# A nanobody against a Lachnospiraceae helix-turn-helix protein

The target is a DNA-binding helix-turn-helix protein from Lachnospiraceae, possibly one domain of it, and the binder is a 117-residue nanobody (VHH). All structures and effects on binding here are a model's predictions, presumably reasonable but not measured.

Target sequence: MRKGQNMYFNQAEFGQRVKALRKENGYTLQQMADELNISYEHYKKIENGSHGCSIGLLLDISSFFDASTDYLLTGRSFETLHLQKQISSAQDILEGIMKSLK

Starting nanobody: QVQLVESGGGLVQSGDSLRLSCTASGRTFRLYVIGWYRQAPGKRRELVADISFKGRANYADSVKGRFTISRDNTKDTVYLQMNSLKPEDTAVYYCNAERRPNGEQYWGKGTQVTVSS

This is the structural model for those sequences.
């Protein structure tokens, strides 16, 4: 789960994911600040990682972009984790089959 | 494509109230600034009010204090509550959705509002 200071939440990485979503949808920094009803400087600091994001603002960003909070916070989605577990299970099955061929 | 459906227009008397609704189709409704414009015969189409994702509203000076725009993102609908209507409010009212920054806009067909003295 957590490993030293390198936690599952990385403020700089969070900001980069928000920035990527903004650019993908063609918004400027000022437009984002206006849409989220926060100051330009506040939004800019969110994106560059120098300011934390409140839970309320996280939920607003999640809703605005239709992006999961899991993705925004960690870069991973619950769906991706589920698929990884399914792949691992399939690999175990295949390994067992290969072993029984001997 | 985004499609916009207006409703709520009609004929009313001076001093009456009326509520317009604009329902938009599409998953990205939240990415659009939704607004109401109006056009009276022989005049330019003018902005009446618009509303951002978080509900920040902007109003034309001529309607401030009388009109209220609101947004329900769960229903993909924007409302214009028009109170203390005046004959000069008579116009076709159009719903508009604008996706910034490219400025691409979608318009409804309009709904007639007529205010008799």
């Amino acid at each position: 789960m957590r490993k030293g200071q390198n936690m599952y939440f990385n403020q700089a990485e969070f900001g980069q994911r928000v920035k990527a979503l903004r650019k993908e949808n063609g918004y400027t920094l000022q437009q984002m600040a206006d849409e989220l009803n926060i100051s330009y400087e506040h939004y800019k600091k969110i994106e560059n990682g120098s300011h934390g994001c409140s839970i309320g603002l996280l939920l607003d960003i999640s809703s605005f972009f239709d992006a999961s909070t899991d993705y925004l916070l960690t870069g991973r989605s619950f769906e991706t984790l589920h698929l990884q577990k399914q792949i691992s299970s399939a690999q175990d099955i295949l390994e067992g089959i290969m072993k029984s061929l001997k | 494509q985004v499609q916009l459906v207006e409703s709520g227009g009609g004929l009313v008397q001076s001093g009456d109230s009326l509520r317009l609704s604009c329902t938009a189709s599409g998953r990205t409704f939240r990415l659009y600034v939704i607004g109401w414009y109006r056009q009276a015969p022989g005049k330019r189409r003018e902005l009446v009010a618009d509303i951002s994702f978080k509900g920040r509203a902007n109003y034309a000076d001529s309607v401030k204090g009388r009109f209220t725009i609101s947004r329900d993102n769960t229903k993909d609908t924007v409302y214009l509550q028009m109170n203390s209507l005046k004959p000069e409010d008579t116009a076709v009212y159009y719903c508009n959705a604008e996706r910034r920054p490219n400025g691409e806009q979608y318009w409804g067909k309009g709904t007639q509002v007529t205010v008799s003295s």

Residues are numbered sequentially along each chain, without an antibody numbering scheme.

The starting design engages the target with all three CDR loops. In CDR1, Arg30 reaches the target's Ser63 and Asp66, while Leu31 lies against its Tyr27 and Phe64. In CDR2, Phe53 and Lys54 sit between target helices bearing Glu35 and Asp60, and Arg56 meets the target's Asn37. In CDR3, Arg99 and Pro101 touch the target's Asn25 and Gly26, respectively.

Each mutant carries one or more swaps in the nanobody and is compared with the baseline, the best design so far.

## 1. p.Phe53Leu

Phe53 in CDR2 rests against the target's Asp60, Ser63 and Phe64, and its backbone hydrogen-bonds to Glu35. The predicted effect of p.Phe53Leu on binding is negative, and the starting design remains the baseline. The mutant cannot be placed reliably on the target. Leucine is still hydrophobic, but probably cannot cover the surface that a flat ring does.

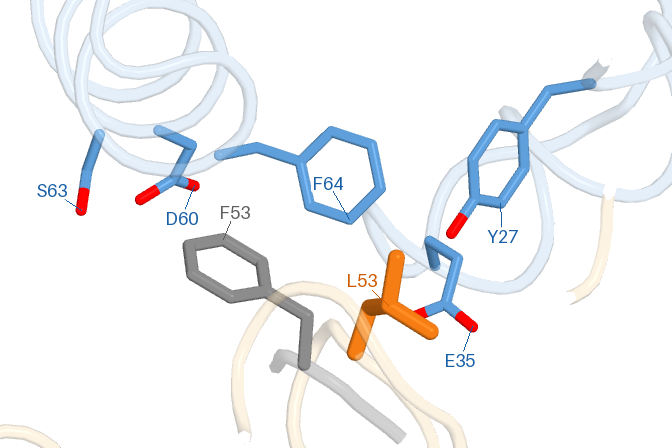
The p.Phe53Leu swap overlaid on the earlier pose, with the old side chain gray, the new one orange, and target residues Tyr27, Glu35, Asp60, Ser63 and Phe64 blue. Only one of the repeated predictions is pictured each time, with dashes for its possible hydrogen bonds; only those that persist from model to model count as bonds in the text.

## 2. p.Arg56Lys

Arg56 in CDR2 hydrogen-bonds to Asn37 in a target loop. If p.Arg56Lys is engineered into this binder, the target is expected to find it a tighter partner, and the mutant becomes the baseline.

Lys56 lies along the target's Asp34 and Asn37, trading the hydrogen bond for a salt bridge with Asp34. Nearby, the binder's Ser52 gains contacts with the target's Asp34 and Glu35, and Phe53 reaches the target's Leu36. Lysine's compact charged tip may fit beside Asp34 better than arginine's broad one, letting the loop settle closer.

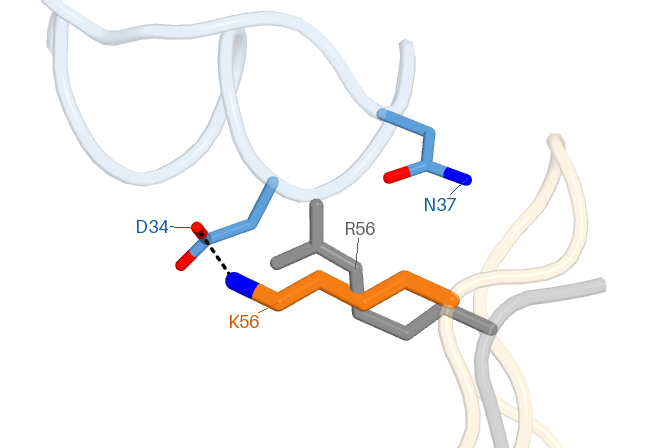
The p.Arg56Lys swap with target Asp34 and Asn37.

## 3. p.Leu31Asp

Leu31 in CDR1 adjoins the target's aromatic Tyr27 and Phe64 and hydrogen-bonds to Tyr27 through its backbone. After p.Leu31Asp, the binder shows a large loss in predicted affinity relative to the baseline. No dependable binding mode emerges. A carboxylate between aromatic rings would likely shed water without finding a compensating charge.

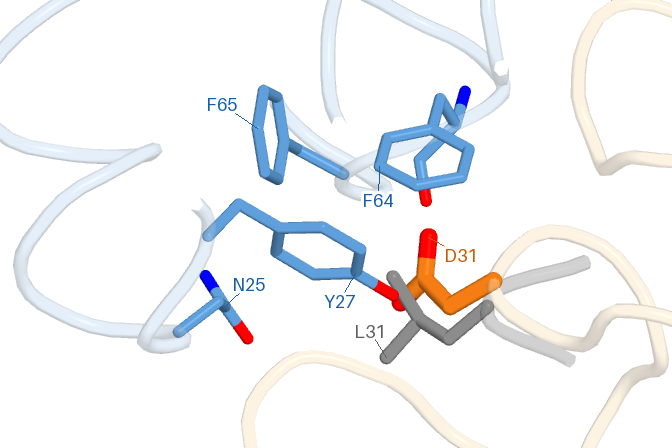
The p.Leu31Asp swap overlaid on the earlier pose, near target Asn25, Tyr27, Phe64 and Phe65.

## 4. p.Ser52Gly + p.Lys54Leu + p.Lys56Arg

In CDR2, Ser52 hydrogen-bonds to the backbone of the target's Asp34, while Lys54 and Lys56 form salt bridges with its Asp60 and Asp34, respectively. The computed effect of the three swaps on binding is strongly negative. The pose becomes uncertain. Glycine may loosen the loop, leucine removes a charge and arginine undoes the earlier gain, but this mutant cannot apportion the damage.

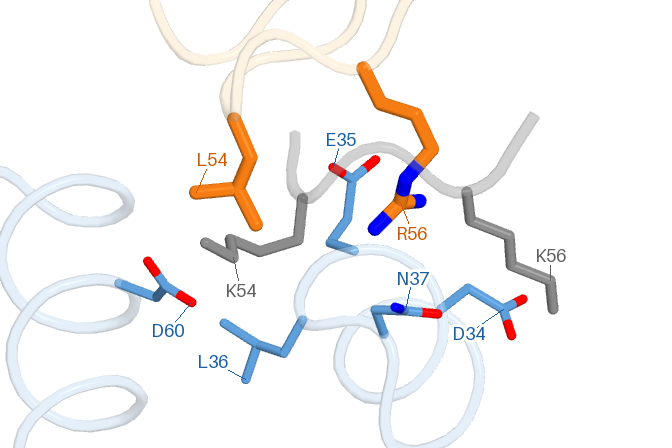
The p.Lys54Leu and p.Lys56Arg swaps with target Asp34, Glu35, Leu36, Asn37 and Asp60.

## 5. p.Pro101Tyr

Pro101 in CDR3 nestles against Gly26 and Tyr27 in a target loop. With p.Pro101Tyr built in, the target is predicted to find the binder a much looser partner. The model finds no convincing complex. Tyrosine may be too bulky for so close an approach, and it also gives up proline's restraint on the backbone.

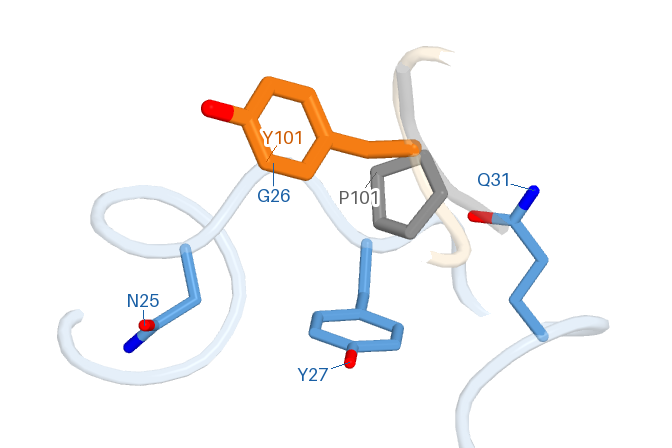
The p.Pro101Tyr swap overlaid on the earlier pose, near target Asn25, Gly26, Tyr27 and Gln31.

## 6. p.Lys54Leu

Besides pairing with the target's Asp60, Lys54 runs along its Glu35 and Leu36 and makes a main-chain hydrogen bond with Glu35. After p.Lys54Leu alone, modelled affinity falls far below the baseline. The binder has no well-defined position. Leucine keeps a hydrocarbon surface but offers Asp60 no countercharge, which is the likely cost. This swap alone could account for the result of mutant 4.

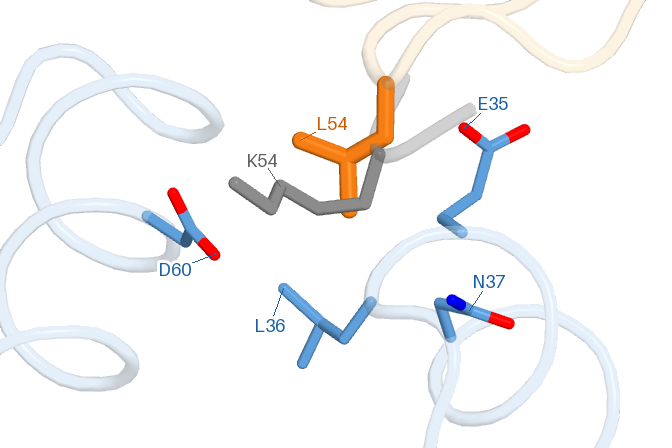
The p.Lys54Leu swap with target Glu35, Leu36, Asn37 and Asp60.

## 7. p.Ser52Thr + p.Phe53Gln + p.Lys54Arg

These consecutive CDR2 residues all touch the target's Glu35, with Phe53 extending to its Phe64 and Lys54 to its Asp60. The expected effect of the combination on binding is sharply negative. No trustworthy pose remains. Threonine adds a branch, glutamine replaces a ring with an amide, and arginine enlarges the charged tip. Keeping a positive charge at 54 is not enough here, though no single swap can be blamed.

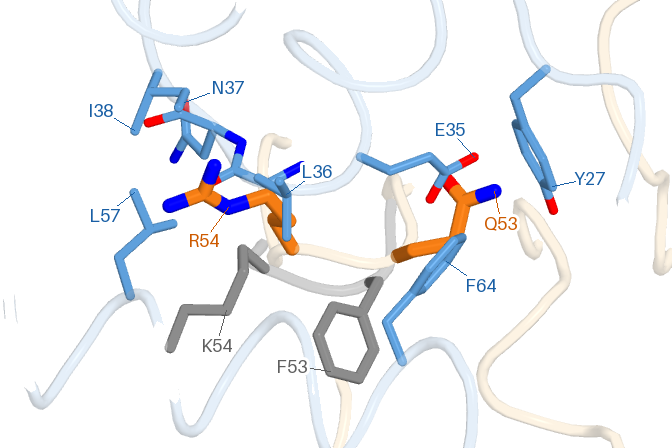
The p.Phe53Gln and p.Lys54Arg swaps overlaid on the earlier pose, near target Tyr27, Glu35, Leu36, Asn37 and Phe64.

## 8. p.Ser52Asn

Ser52 sits against the target's Glu35 and hydrogen-bonds to the backbone of Asp34. If p.Ser52Asn is introduced, the target is predicted to find the binder a far looser partner. Its placement is unresolved. Asparagine can also form hydrogen bonds, so its greater size beside the target helix is the likelier problem.

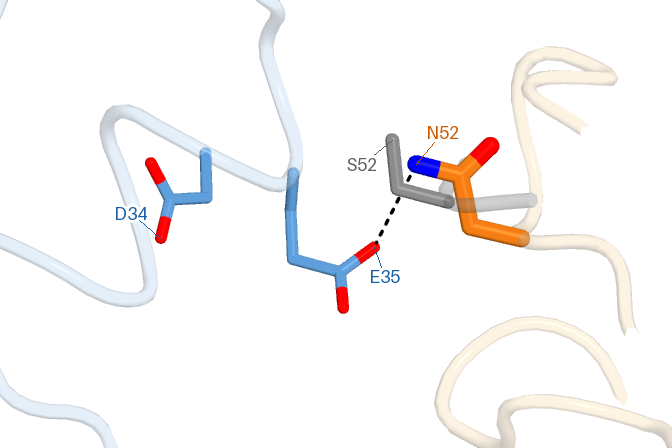
The p.Ser52Asn swap with target Asp34 and Glu35.

## 9. p.Pro101Ala

Pro101 presents its ring to the target's Gly26 and Tyr27. After p.Pro101Ala, the binder shows a steep loss in computed affinity. The model cannot settle on a complex. Since a small replacement fares as poorly as a large one, crowding cannot be the whole explanation. Proline probably contributes both a close fit and a defined CDR3 shape.

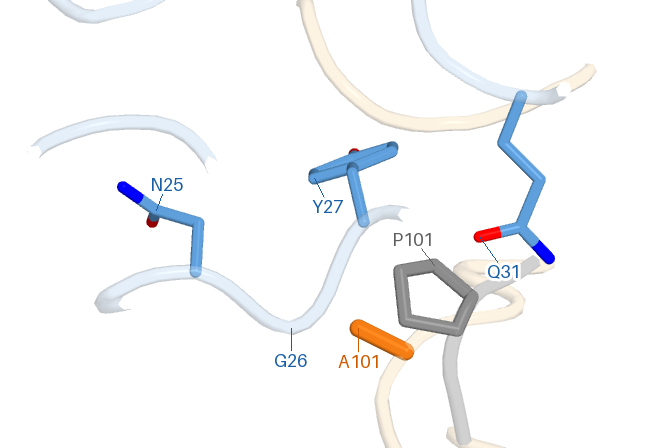
The p.Pro101Ala swap overlaid on the earlier pose, near target Asn25, Gly26, Tyr27 and Gln31.

## 10. p.Arg100Met

Arg100 in CDR3 only grazes the target's Gln31 and Glu35. The predicted effect of p.Arg100Met on binding is negative, so the baseline stands.

Met100 leans on the target's Gln31, and the binder's Leu31 picks up the target's Asn25. However, Ser52 and Lys56 lose their hydrogen bond and salt bridge to the target's Asp34, and Pro101 leaves the target's Tyr27. Arginine may help orient the binder through attraction to this acidic surface, despite making little direct contact.

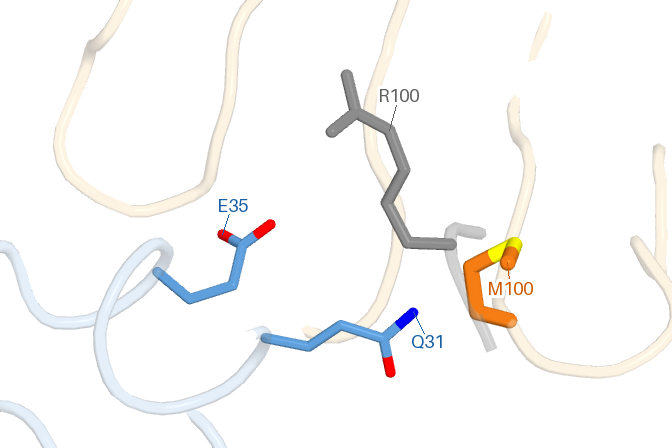
The p.Arg100Met swap with target Gln31 and Glu35.

## 11. p.Arg30Tyr

Arg30 in CDR1 forms a salt bridge with the target's Asp66 and hydrogen-bonds to the backbone of Ser63. Given p.Arg30Tyr, the target is expected to find the binder a much weaker partner. The docking becomes unreliable. A stiff, neutral ring presumably cannot replace a flexible cation that reaches both a carboxylate and the end of a helix.

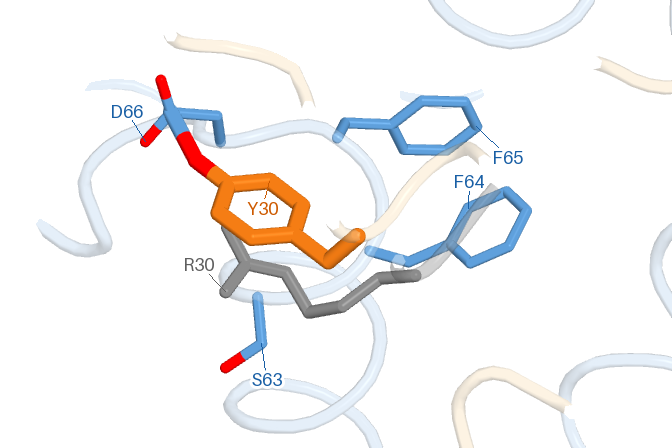
The p.Arg30Tyr swap with target Ser63, Phe64, Phe65 and Asp66.

## 12. p.Arg99Glu

Arg99 in CDR3 hydrogen-bonds to both the side chain and the backbone of the target's Asn25. After p.Arg99Glu, predicted affinity drops far below the baseline. No credible pose is found. Glutamate cannot donate those hydrogen bonds, and it adds negative charge to a binder facing an already acidic site. Either could contribute.

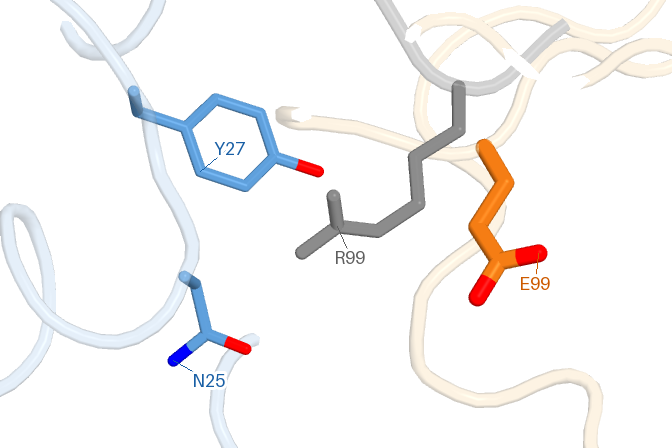
The p.Arg99Glu swap overlaid on the earlier pose, near target Asn25 and Tyr27.

## 13. p.Ser52Ala

Ser52 offers its hydroxyl to the backbone of the target's Asp34 and touches Glu35. The modelled effect of p.Ser52Ala on binding is strongly positive. This mutant, which retains Lys56, becomes the baseline.

Ala52 stays against the target's Glu35 but forfeits the hydrogen bond. Elsewhere, Arg30 gains a hydrogen bond to the backbone of the target's Phe64, while Phe53 loses touch with the target's Leu36. The contacts do not readily explain so large a gain. A methyl group may simply suit a cramped spot where burying a polar group costs more than it returns.

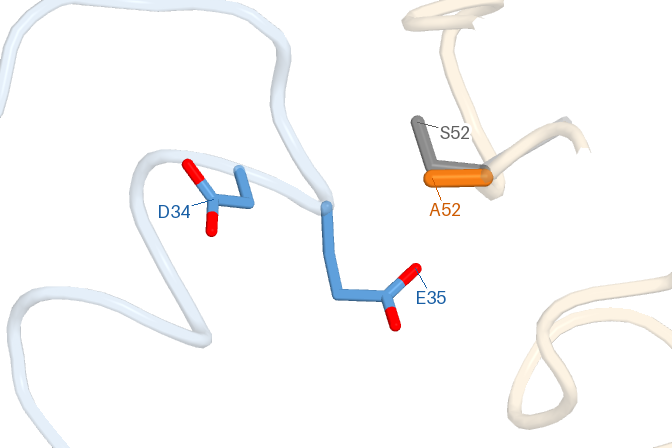
The p.Ser52Ala swap with target Asp34 and Glu35.

## 14. p.Phe53Asn

Phe53 spans the target's Glu35, Asp60, Ser63 and Phe64. If p.Phe53Asn is engineered in, the target is predicted to find the binder a far looser partner. The complex is poorly defined. Asparagine is smaller and polar, and taken with the leucine result it suggests that this site needs a broad hydrophobic face.

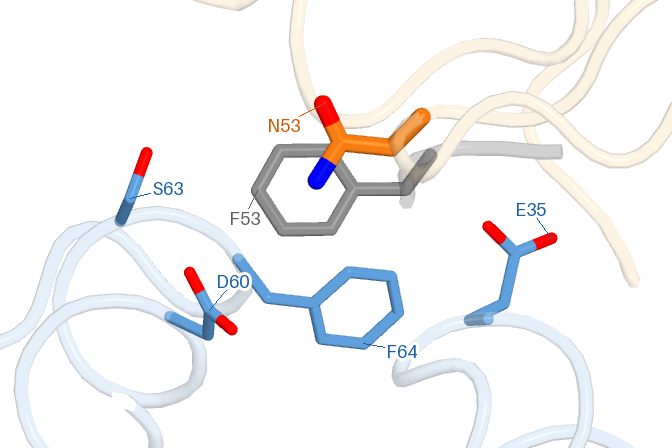
The p.Phe53Asn swap with target Glu35, Asp60, Ser63 and Phe64.

## 15. p.Arg99Ile

In this baseline, Arg99 hydrogen-bonds to the backbone of the target's Asn25. After p.Arg99Ile, the binder shows a large loss in expected affinity. It cannot be positioned with confidence. Short, branched isoleucine loses the hydrogen bond and may lack the reach to make another contact in its place.

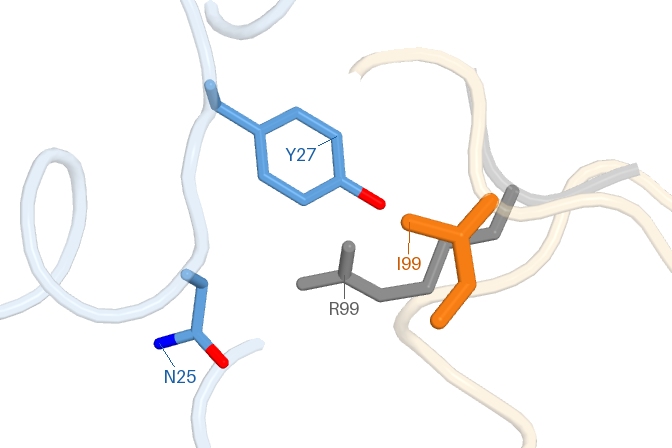
The p.Arg99Ile swap with target Asn25 and Tyr27.

## 16. p.Lys54Ser

Lys54 lies along the target's Glu35 and Leu36 and pairs with Asp60, while its backbone now hydrogen-bonds to both Glu35 and Asn37. The predicted effect of p.Lys54Ser on binding is heavily negative. No clear binding mode survives. With neither leucine nor serine serving, the position likely needs lysine's length and charge together.

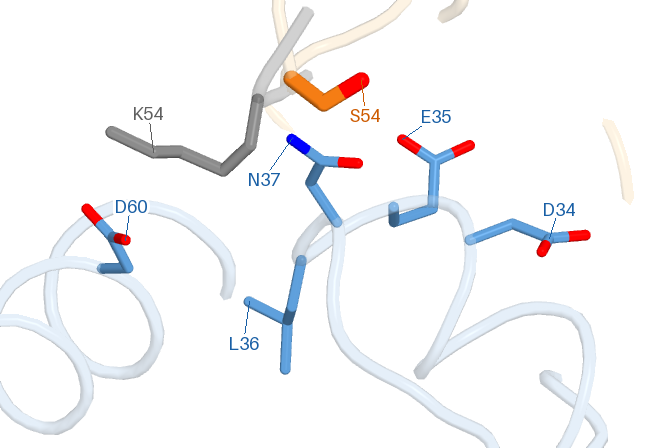
The p.Lys54Ser swap with target Asp34, Glu35, Leu36, Asn37 and Asp60.

## 17. p.Ala52Asp + p.Lys54Leu + p.Pro101Ala

Ala52 touches the target's Glu35, Lys54 pairs with its Asp60, and Pro101 meets its Gly26 and Tyr27. With all three swaps, the target is expected to find the binder a much looser partner. The pose is again doubtful. The swaps at 54 and 101 were each damaging on the previous baseline. Aspartate beside the target's Glu35 could add repulsion, but its share is unknown.

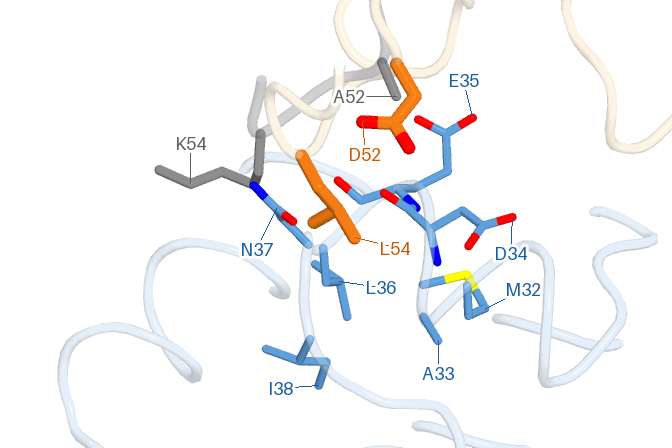
The p.Ala52Asp and p.Lys54Leu swaps overlaid on the earlier pose, beside the target stretch from Met32 to Ile38.

## 18. p.Arg30Lys + p.Leu31Val + p.Arg99Phe

Arg30 engages the target's Ser63, Phe64 and Asp66. Leu31 touches the target's Phe64 and hydrogen-bonds to Tyr27 through its backbone, and Arg99 binds the backbone of the target's Asn25. After these swaps, the binder shows a gain in predicted affinity, and the mutant becomes the baseline.

Lys30 keeps the salt bridge to Asp66 and the hydrogen bond to Ser63, but releases Phe64. Val31 preserves leucine's contacts. Phe99 gives up Asn25 and lies against the target's Tyr27, while the backbone of Arg100 gains a hydrogen bond to the target's Gln31. The CDR1 swaps conserve their chemistry, and an aromatic ring at 99 may offer Tyr27 a surface that glutamate and isoleucine cannot. The credit nevertheless belongs to the set, since none is tested alone.

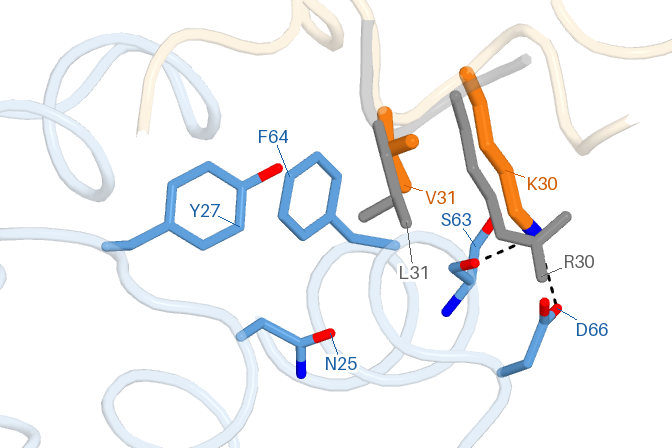
The p.Arg30Lys and p.Leu31Val swaps with target Asn25, Tyr27, Ser63, Phe64 and Asp66.

## 19. p.Phe53His + p.Lys54Leu + p.Pro101Leu

Phe53 and Lys54 bridge the target's Glu35 and Asp60, and Pro101 rests on its Gly26 and Tyr27. The computed effect of this combination on binding is strongly negative. The model yields no reliable arrangement. Histidine is a smaller, more polar ring, and leucine at 101 frees the backbone. Neither can be judged separately, because p.Lys54Leu has already proved damaging alone.

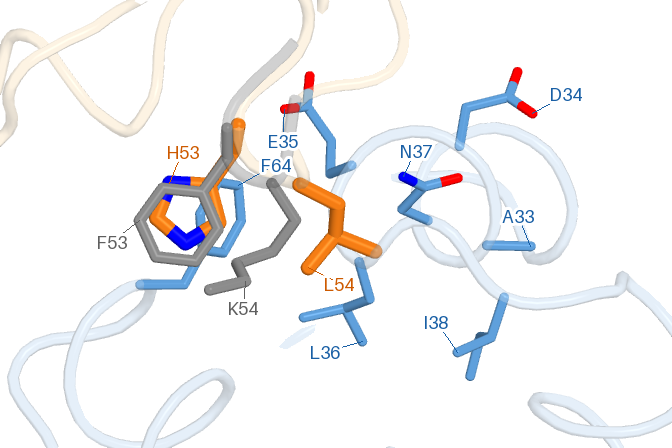
The p.Phe53His and p.Lys54Leu swaps overlaid on the earlier pose, near target Asp34, Glu35, Leu36, Asn37 and Phe64.

## The resulting design

The best design is mutant 18, which carries p.Arg30Lys + p.Leu31Val + p.Ser52Ala + p.Arg56Lys + p.Arg99Phe. It is predicted to bind far better than the starting nanobody, and its interface is modelled with confidence.

Final sequence: QVQLVESGGGLVQSGDSLRLSCTASGRTFKVYVIGWYRQAPGKRRELVADIAFKGKANYADSVKGRFTISRDNTKDTVYLQMNSLKPEDTAVYYCNAEFRPNGEQYWGKGTQVTVSS

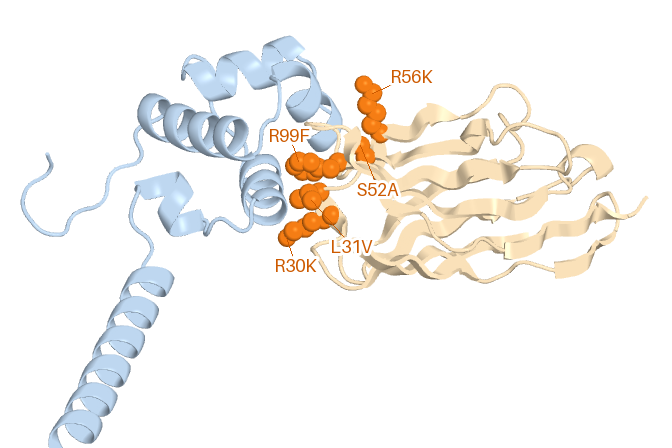
The whole final complex, with the target pale blue, the binder pale orange and the side chains that differ from the start as orange spheres.

## What this target wants from a binder

The predictions favor positive charges facing the target's aspartates: lysine at binder position 54 for Asp60, lysine at 56 for Asp34, and lysine or arginine at 30 for Asp66. Arginine at 100 is also preferred to methionine, despite its light contact.

Among these charges, the predictions favor well-fitted nonpolar side chains. Phe53 and a leucine or valine at 31 meet the target's Phe64, little Ala52 fits against its Glu35, and Pro101 sits on its Gly26 and Tyr27. Position 99 takes either arginine, bonding to the target's Asn25, or phenylalanine against its Tyr27, the latter seen only alongside Lys30 and Val31.

The changes to avoid, by the same predictions, are acidic residues at 31 or 99, isoleucine at 99, a larger polar residue at 52, and loss of the charge at 30 or 54, the phenyl ring at 53 or the proline at 101.